# A nanobody against HycH, one mutant at a time

HycH is a formate hydrogenlyase maturation protein from Enterobacterales. The site considered here is a helical surface with a mix of hydrophobic, polar and charged side chains, and the binder is a nanobody (VHH).

Target sequence: MSETVVFSQLSRKFIDENDATPAEAQQVVYYSLAIGHHLGIIDCLEAALSCPWEAYLAWIATLEEGSEARRKMEGVPKYGEIVIDFNHVQMLAHAFDRALAVQTPEQQAWSKQMLSMLHDIHQESAIYLMVRRHRD

Starting nanobody: QVKLQQSGGGLVQPGGSLRLSCAASESLLDFLITGWYRQAPGNQRELVATIFIGGSARYADSVKGRFTISRDNAKNTVYLQMNNLEPGDTAVYYCNLQLLLPGGRKEEYWGQGTQVTVSS

Here is the predicted structure of the unmutated complex.
Amino acid sequence: MSETVVFSQLSRKFIDENDATPAEAQQVVYYSLAIGHHLGIIDCLEAALSCPWEAYLAWIATLEEGSEARRKMEGVPKYGEIVIDFNHVQMLAHAFDRALAVQTPEQQAWSKQMLSMLHDIHQESAIYLMVRRHRD
Amino acid sequence: QVKLQQSGGGLVQPGGSLRLSCAASESLLDFLITGWYRQAPGNQRELVATIFIGGSARYADSVKGRFTISRDNAKNTVYLQMNNLEPGDTAVYYCNLQLLLPGGRKEEYWGQGTQVTVSS
């Protein structure tokens, strides 16, 4: 009984734009870090948020049925993982903010953590979330 | 056309407090993020505080623990409570609202500014 949904906050920004490194070398560094990023490095990171599996399902069920936000978050049970980036911020932020009114205190705490992570992405668009089903 | 009406600035002694207000002509629920910036003479405009829909707030290091941003959606107003003011806080303060447009583009709205002066 140790299935969870784990939120990892990651960044695509590898090089300071004031860095003297030539543009072609910066692109090679970016691709190299992105490849390493997907080769299991995510599993070594501390979770930004971790929810028990059944509690995650109950939590996202509080989002409006049929909404884009609910379909997005249901990608975790459907595909095992999803990516949340700058393009999802407005849609998800409105959905989670609206859902607070019908959530338990625990679900509200998770929704507020979600909103805080969306705030970070809005301020720094290189930030993204990887949300994954994690099994023992 | 969104209009922002600022109020609440002035002259205050070091250690004093002021509360800035920024009233929007349209619902704050349409704006994902709102905030305050400031500009002292000879300096670039700098971010002071932002508040996200749902209440998450972020602060510049120089004001953490002294300033509190808040929003009142019923009054379409954003506030900046400034406590324990220092001479270095002297600046023109601007409120800012961000509207996210289709395609990920941002449109920003600025108030006309409110002078805050911290002096003996």

All structures and outcomes here are computed, with the effect of each sequence change inferred from a modelled complex and never measured. Numbering runs sequentially along each chain and follows no antibody scheme.

The site spans target residues F86 to D97 on one side and L115 to Q123 on the other. Replacements are always in the nanobody, and the residues they contact belong to HycH. Each mutant is built on, and compared with, the best design so far, called the current lead.

## CDR2 and its surroundings

In CDR2, G54 lightly touches the target's D97 and L115, while S56 packs on S116 and H119 and hydrogen-bonds to H119. Is G54L with S56G predicted to harm or help the complex?

It is very harmful in the model, which cannot place the mutant reliably. Leucine may crowd a tight spot, and glycine lacks serine's hydrogen-bonding hydroxyl. The starting design remains the current lead.

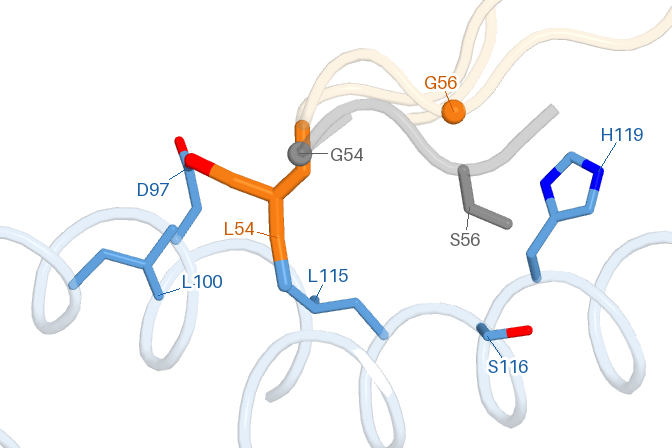
G54L and S56G near target D97, L100, L115, S116 and H119, with old side chains gray, new ones orange and target residues blue. Each close-up shows one of several predicted models, with close polar atoms joined by dashes; the text goes by what most predictions agree on, which may be fewer bonds.

F52 in CDR2 rests against the target's A93, L115, L118, H119 and H122, and L100 in CDR3 against Q90. Might the F52V, L100M mutant be expected to bind more poorly?

Yes, much poorer binding is expected, and no clear docking emerges. Valine is probably too small to cover the ring's patch, though methionine may share the blame.

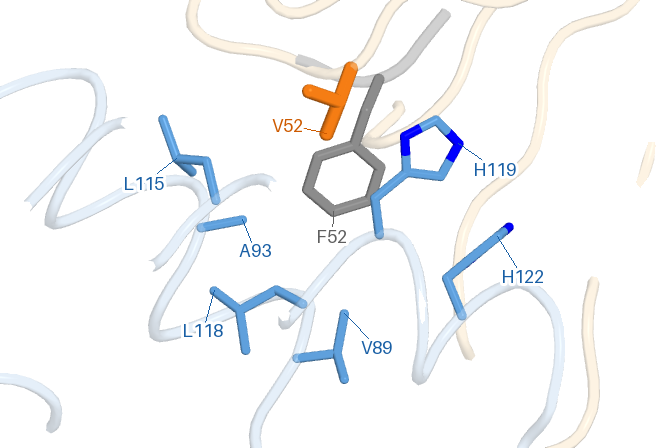
F52V beside target V89, A93, L115, L118, H119 and H122.

F52S changes the same ring, and G54A adds a methyl group where glycine grazes the target's D97 and L115. Is this mutant a stronger predicted binder than the current lead?

No, it is far weaker, with an uncertain binding mode. Serine would leave hydrophobic surface uncovered, and even alanine may restrict a loop shape that glycine allows.

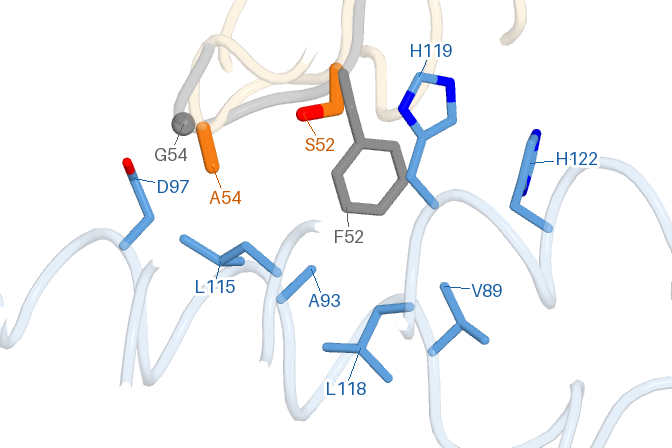
F52S and G54A, overlaid on the earlier pose, with target residues including A93, D97, L115 and H119.

F52Q puts an amide on the patch around the target's L115 and L118, while G54R replaces the glycine near D97. Should the pair harm or help the modelled complex?

It does severe harm, leaving no dependable pose. Glutamine is likely a poor partner for leucines, and any attraction between arginine and D97 fails to rescue the mutant.

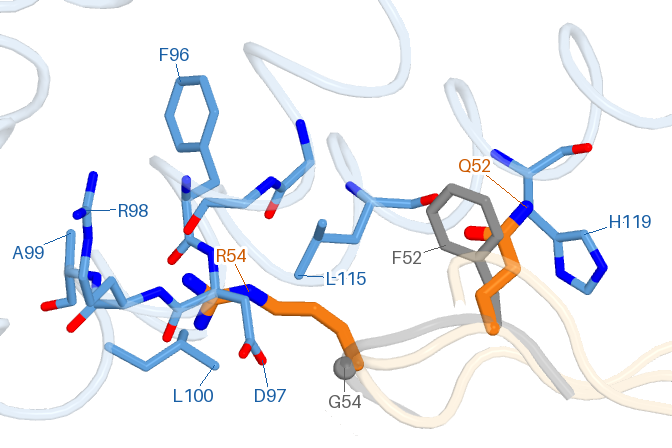
F52Q and G54R, overlaid on the earlier pose, with target residues including A93, D97, L115 and H119.

The binder's I51 only brushes the target's H119. R58 packs on H119, hydrogen-bonds to the side chain and backbone of S116, and forms a salt bridge with D120. Would I51N with R58P be expected to weaken binding?

Yes, predicted binding falls sharply and the placement becomes unclear. Proline cannot supply arginine's polar contacts and may distort the strand, while asparagine could disturb the nanobody's own packing.

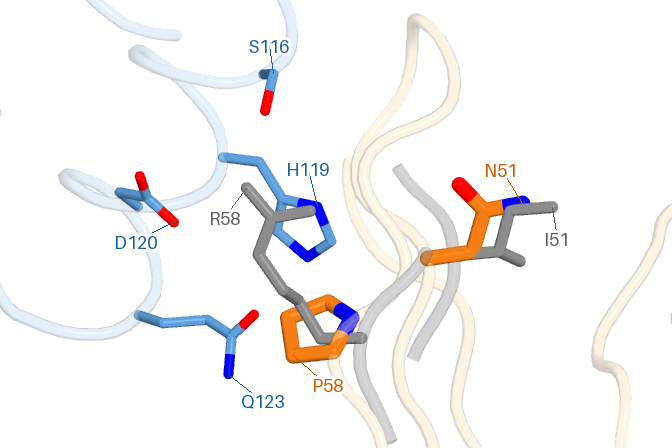
R58P and I51N, overlaid on the earlier pose, near target S116, H119, D120 and Q123.

F52L keeps a hydrophobic group where the ring meets the target's leucines and histidines, and G54Y replaces the glycine beside D97 and L115. Does this mutant outdo the current lead in predicted binding?

No, it falls far short, without a settled orientation. Leucine may not reproduce a broad, flat ring, and tyrosine may not fit at position 54.

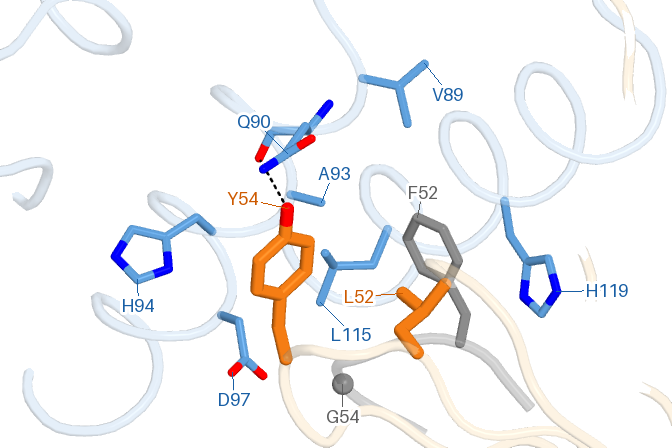
F52L and G54Y with target residues including V89, A93, D97, L115 and H119.

S56A removes the hydroxyl beside the target's H119, and K106R changes a CDR3 lysine that just reaches H122. Is the predicted effect harmful or helpful?

It is harmful, though less so than in the earlier mutants, and the pose is again unreliable. Losing serine's hydrogen bond is a plausible cause, but the arginine's effect cannot be separated from it.

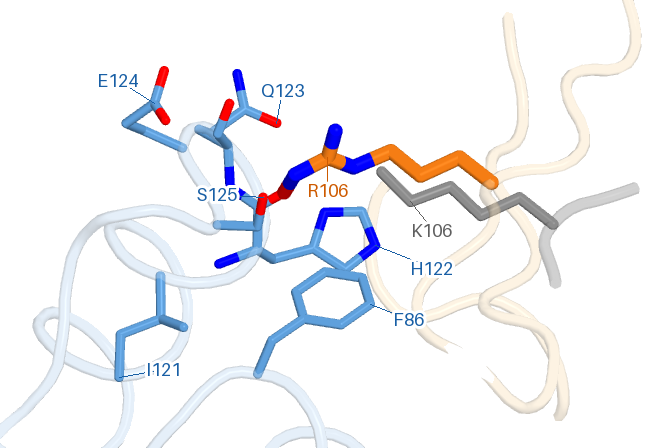
K106R near target residues including F86, H122, Q123 and E124.

S56H replaces the serine that meets the target's S116 and H119, and A57L enlarges its neighbour, which hardly contacts H119. Might this mutant bind more poorly in the model?

Yes, poorer binding is expected, with no trustworthy docking. Histidine can form hydrogen bonds, but its ring probably cannot do so from serine's close position. The starting design is still the current lead.

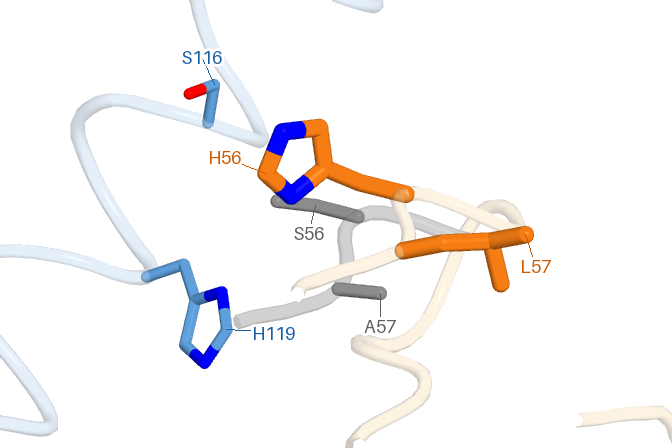
S56H and A57L beside target S116 and H119.

## Where the three loops meet the helices

L32 in CDR1 packs on the target's Q90, and A57 in CDR2 skims H119. Is the L32I, A57K mutant predicted to bind more strongly than the current lead?

Yes, stronger binding is predicted, and both replacements are carried forward into a new current lead. I32 still packs on Q90 and K57 remains marginal, but the binder's I53 adds A93 and H94 to its contact with D97. The loops may seat a little differently, though the contacts do not reveal which replacement is responsible.

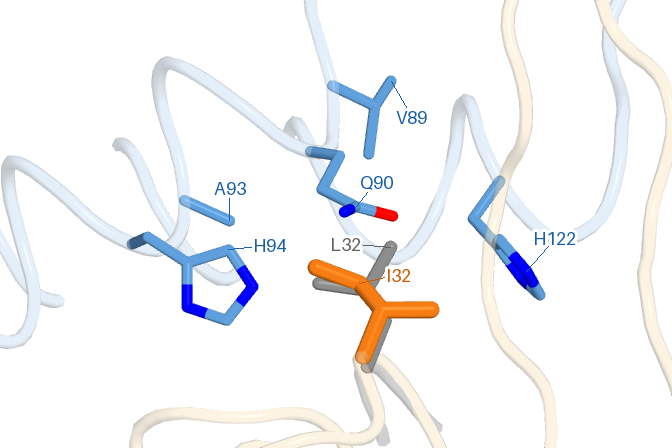
L32I near target V89, Q90, A93, H94 and H122.

I53 now lies against the target's A93, H94 and D97, with G54 in faint contact with D97 and L115. Does I53F with G54R harm or help the predicted complex?

It harms it greatly, and the model finds no convincing arrangement. Adjacent bulky residues may overfill the loop tip. Since G54R also appeared in an earlier setback, this says little about I53F alone.

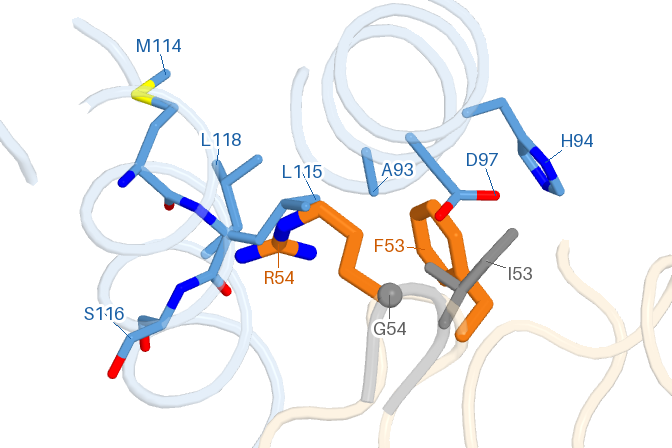
I53F and G54R, overlaid on the earlier pose, with target residues including A93, H94, D97 and L115.

In the current lead, the binder's L100 packs on F86, V89, Q90 and H122, and its backbone hydrogen-bonds to Q90. K106 lightly touches F86 and H122. Should L100H with K106H be expected to bind more poorly?

Yes, far more poorly, with the predicted pose in doubt. A polar ring at position 100 may suit the target's F86 and V89 less well than an aliphatic group, although position 106 could also contribute.

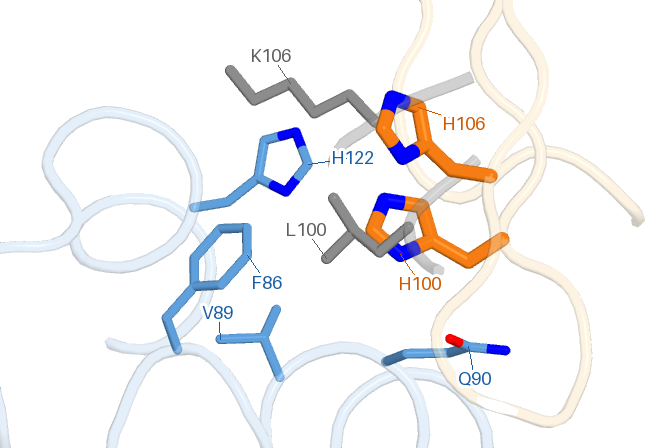
L100H and K106H near target F86, V89, Q90 and H122.

## Around the target's L115 and H119

G54R lengthens the residue by the target's D97 and L115, and S56Q replaces the serine that packs on and hydrogen-bonds to H119. Is this a stronger predicted binder than the current lead?

No, it is much weaker and cannot be positioned with confidence. Glutamine stays polar but probably reaches too far, and arginine may again lack room.

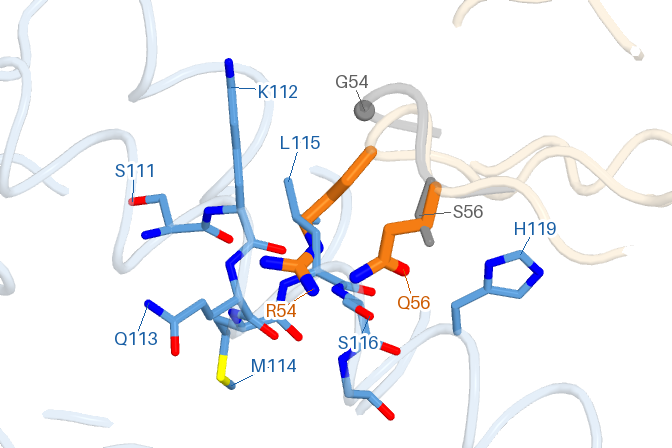
G54R and S56Q, overlaid on the earlier pose, with target residues including K112, L115, S116 and H119.

The binder's T50 hydrogen-bonds to H119 and Q123, while G54 sits at the edge of D97 and L115. Is T50S with G54L computed to be harmful or helpful?

It is strongly harmful, and the docking is unresolved. Serine retains a hydroxyl, so suspicion falls more on leucine at 54, though threonine's methyl group could matter too.

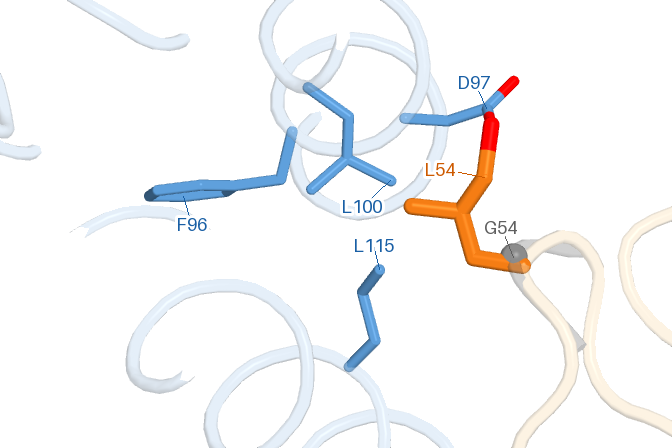
G54L near target F96, D97, L100 and L115.

I32L restores the original leucine against the target's Q90, and S56Y replaces the serine bonded to H119. Might predicted binding suffer?

Yes, heavily, and no firm pose remains. The starting design docked with L32, which points toward tyrosine, whose hydroxyl sits at the far end of a bulky ring.

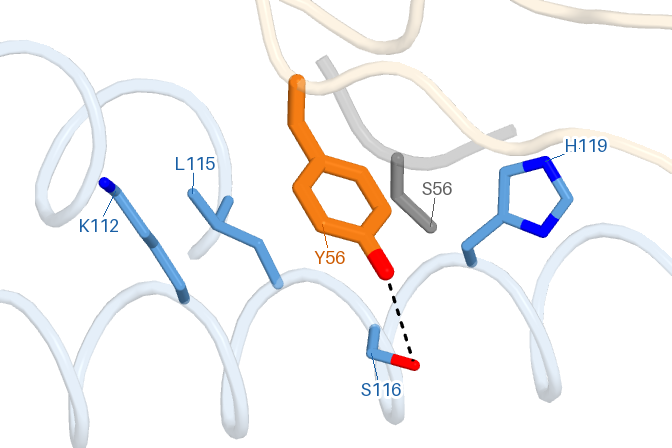
S56Y near target K112, L115, S116 and H119.

L29 in CDR1 makes only glancing contact with the target's H94, and S56 lies against H119. Does the L29I, S56R mutant beat the current lead in predicted affinity?

No, it trails by a wide margin, with its placement uncertain. Arginine is probably too long for serine's spot and adds positive charge near the binder's K57 and R58. The role of L29I is unknown.

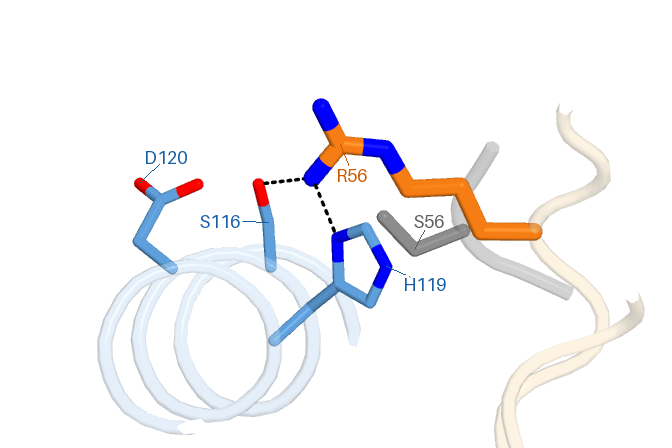
S56R near target S116, H119 and D120.

F52Y adds a hydroxyl to the ring that packs on the target's V89, A93, L115, L118, H119 and H122. S56D puts a carboxylate where serine bonds to H119. Will the modelled complex be harmed or helped?

It is badly harmed, and no credible pose is found. Burying either the hydroxyl or the charge could be costly. The design with L32I and A57K remains the current lead.

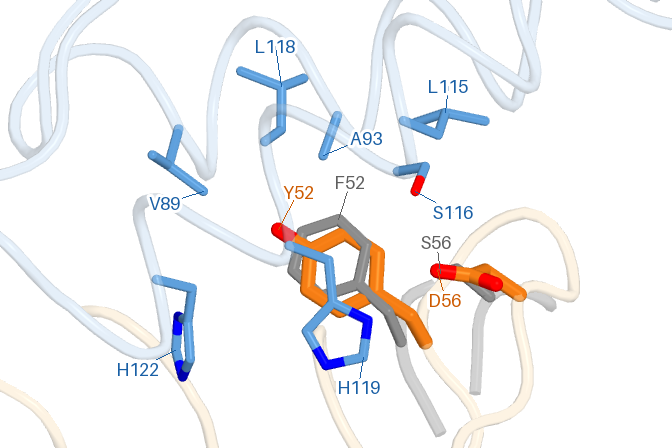
F52Y and S56D with target residues including V89, A93, L115, S116, H119 and H122.

## CDR1 and CDR3

I33 in CDR1 packs on the target's H122. L100 in CDR3 contacts F86, V89, Q90 and H122, with a backbone hydrogen bond to Q90. Might the I33F, L100V mutant be expected to bind more poorly?

No, it should bind far better in the model, and it becomes the current lead. F33 spreads across H119, H122 and Q123, while V100 keeps the F86 contact and the backbone bond to Q90. The binder's I32 gains H94 and H122, and K106 packs on F86, though I53 loses H94 and R58 loses Q123. A broad ring plausibly suits the histidines, and the smaller valine may let its neighbours settle closer, but neither replacement is tested alone.

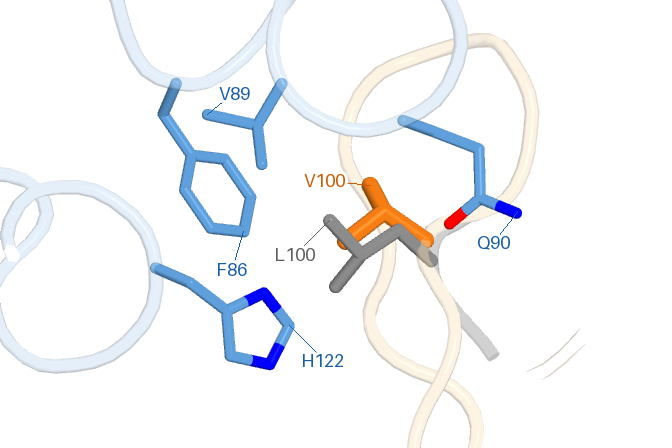
L100V near target F86, V89, Q90 and H122.

L29D places a charge on a residue that grazes the target's H94, and F33I reverses the replacement that covers H119, H122 and Q123. Is this mutant a stronger predicted binder than the current lead?

No, it is weaker, and neither replacement is kept. D29 still only grazes H94, and I33 packs on H122 alone. The binder's T50 and R58 gain packing on Q123 and I53 regains H94, but G54 loses a backbone hydrogen bond to D97. This supports a role for the ring at 33, although D29 may account for some of the decline.

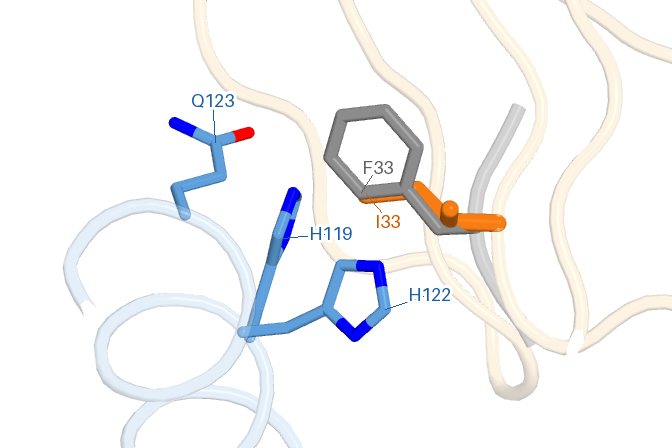
F33I beside target H119, H122 and Q123.

## The whole interface

The best design overall carries L32I, I33F, A57K and L100V. It has a confidently modelled interface and is predicted to bind far better than the starting nanobody.

Final nanobody: QVKLQQSGGGLVQPGGSLRLSCAASESLLDFIFTGWYRQAPGNQRELVATIFIGGSKRYADSVKGRFTISRDNAKNTVYLQMNNLEPGDTAVYYCNLQLVLPGGRKEEYWGQGTQVTVSS

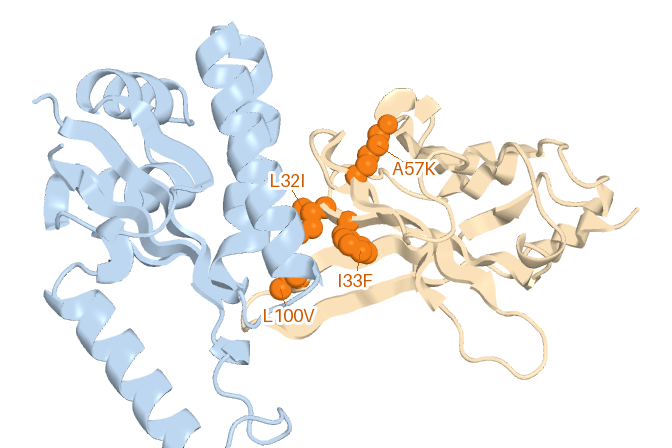
The final complex, with the target pale blue, the binder pale orange and side chains that differ from the start as orange spheres.

Because replacements always come in pairs, preferences at single positions are inferences. The predictions favor a hydrophobic centre, with the binder's F52 covering the target's V89, A93, L115, L118, H119 and H122, and F33 lying across H119, H122 and Q123. Branched aliphatic residues suit the other helix, with I32 on Q90 and H94, I53 on A93 and D97, and V100 on F86.

Around this centre, they favor precisely placed polar groups. The binder's T50 bonds to H119 and Q123, S56 to H119, R58 to S116 and D120, and Q98 to H122, while K106 packs on F86 and bonds to the backbone of H122. The binder's backbone also takes part, reaching Q90 from D30 and V100, and D97 from G54.

The predictions argue against proline at 58 and histidine at 100, each on the evidence of one paired change. They argue most consistently against altering CDR2's F52, G54 or S56: every mutant that does so fares worse, so the favored design keeps a phenyl ring at 52, no side chain at 54 and a short hydroxyl side chain at 56.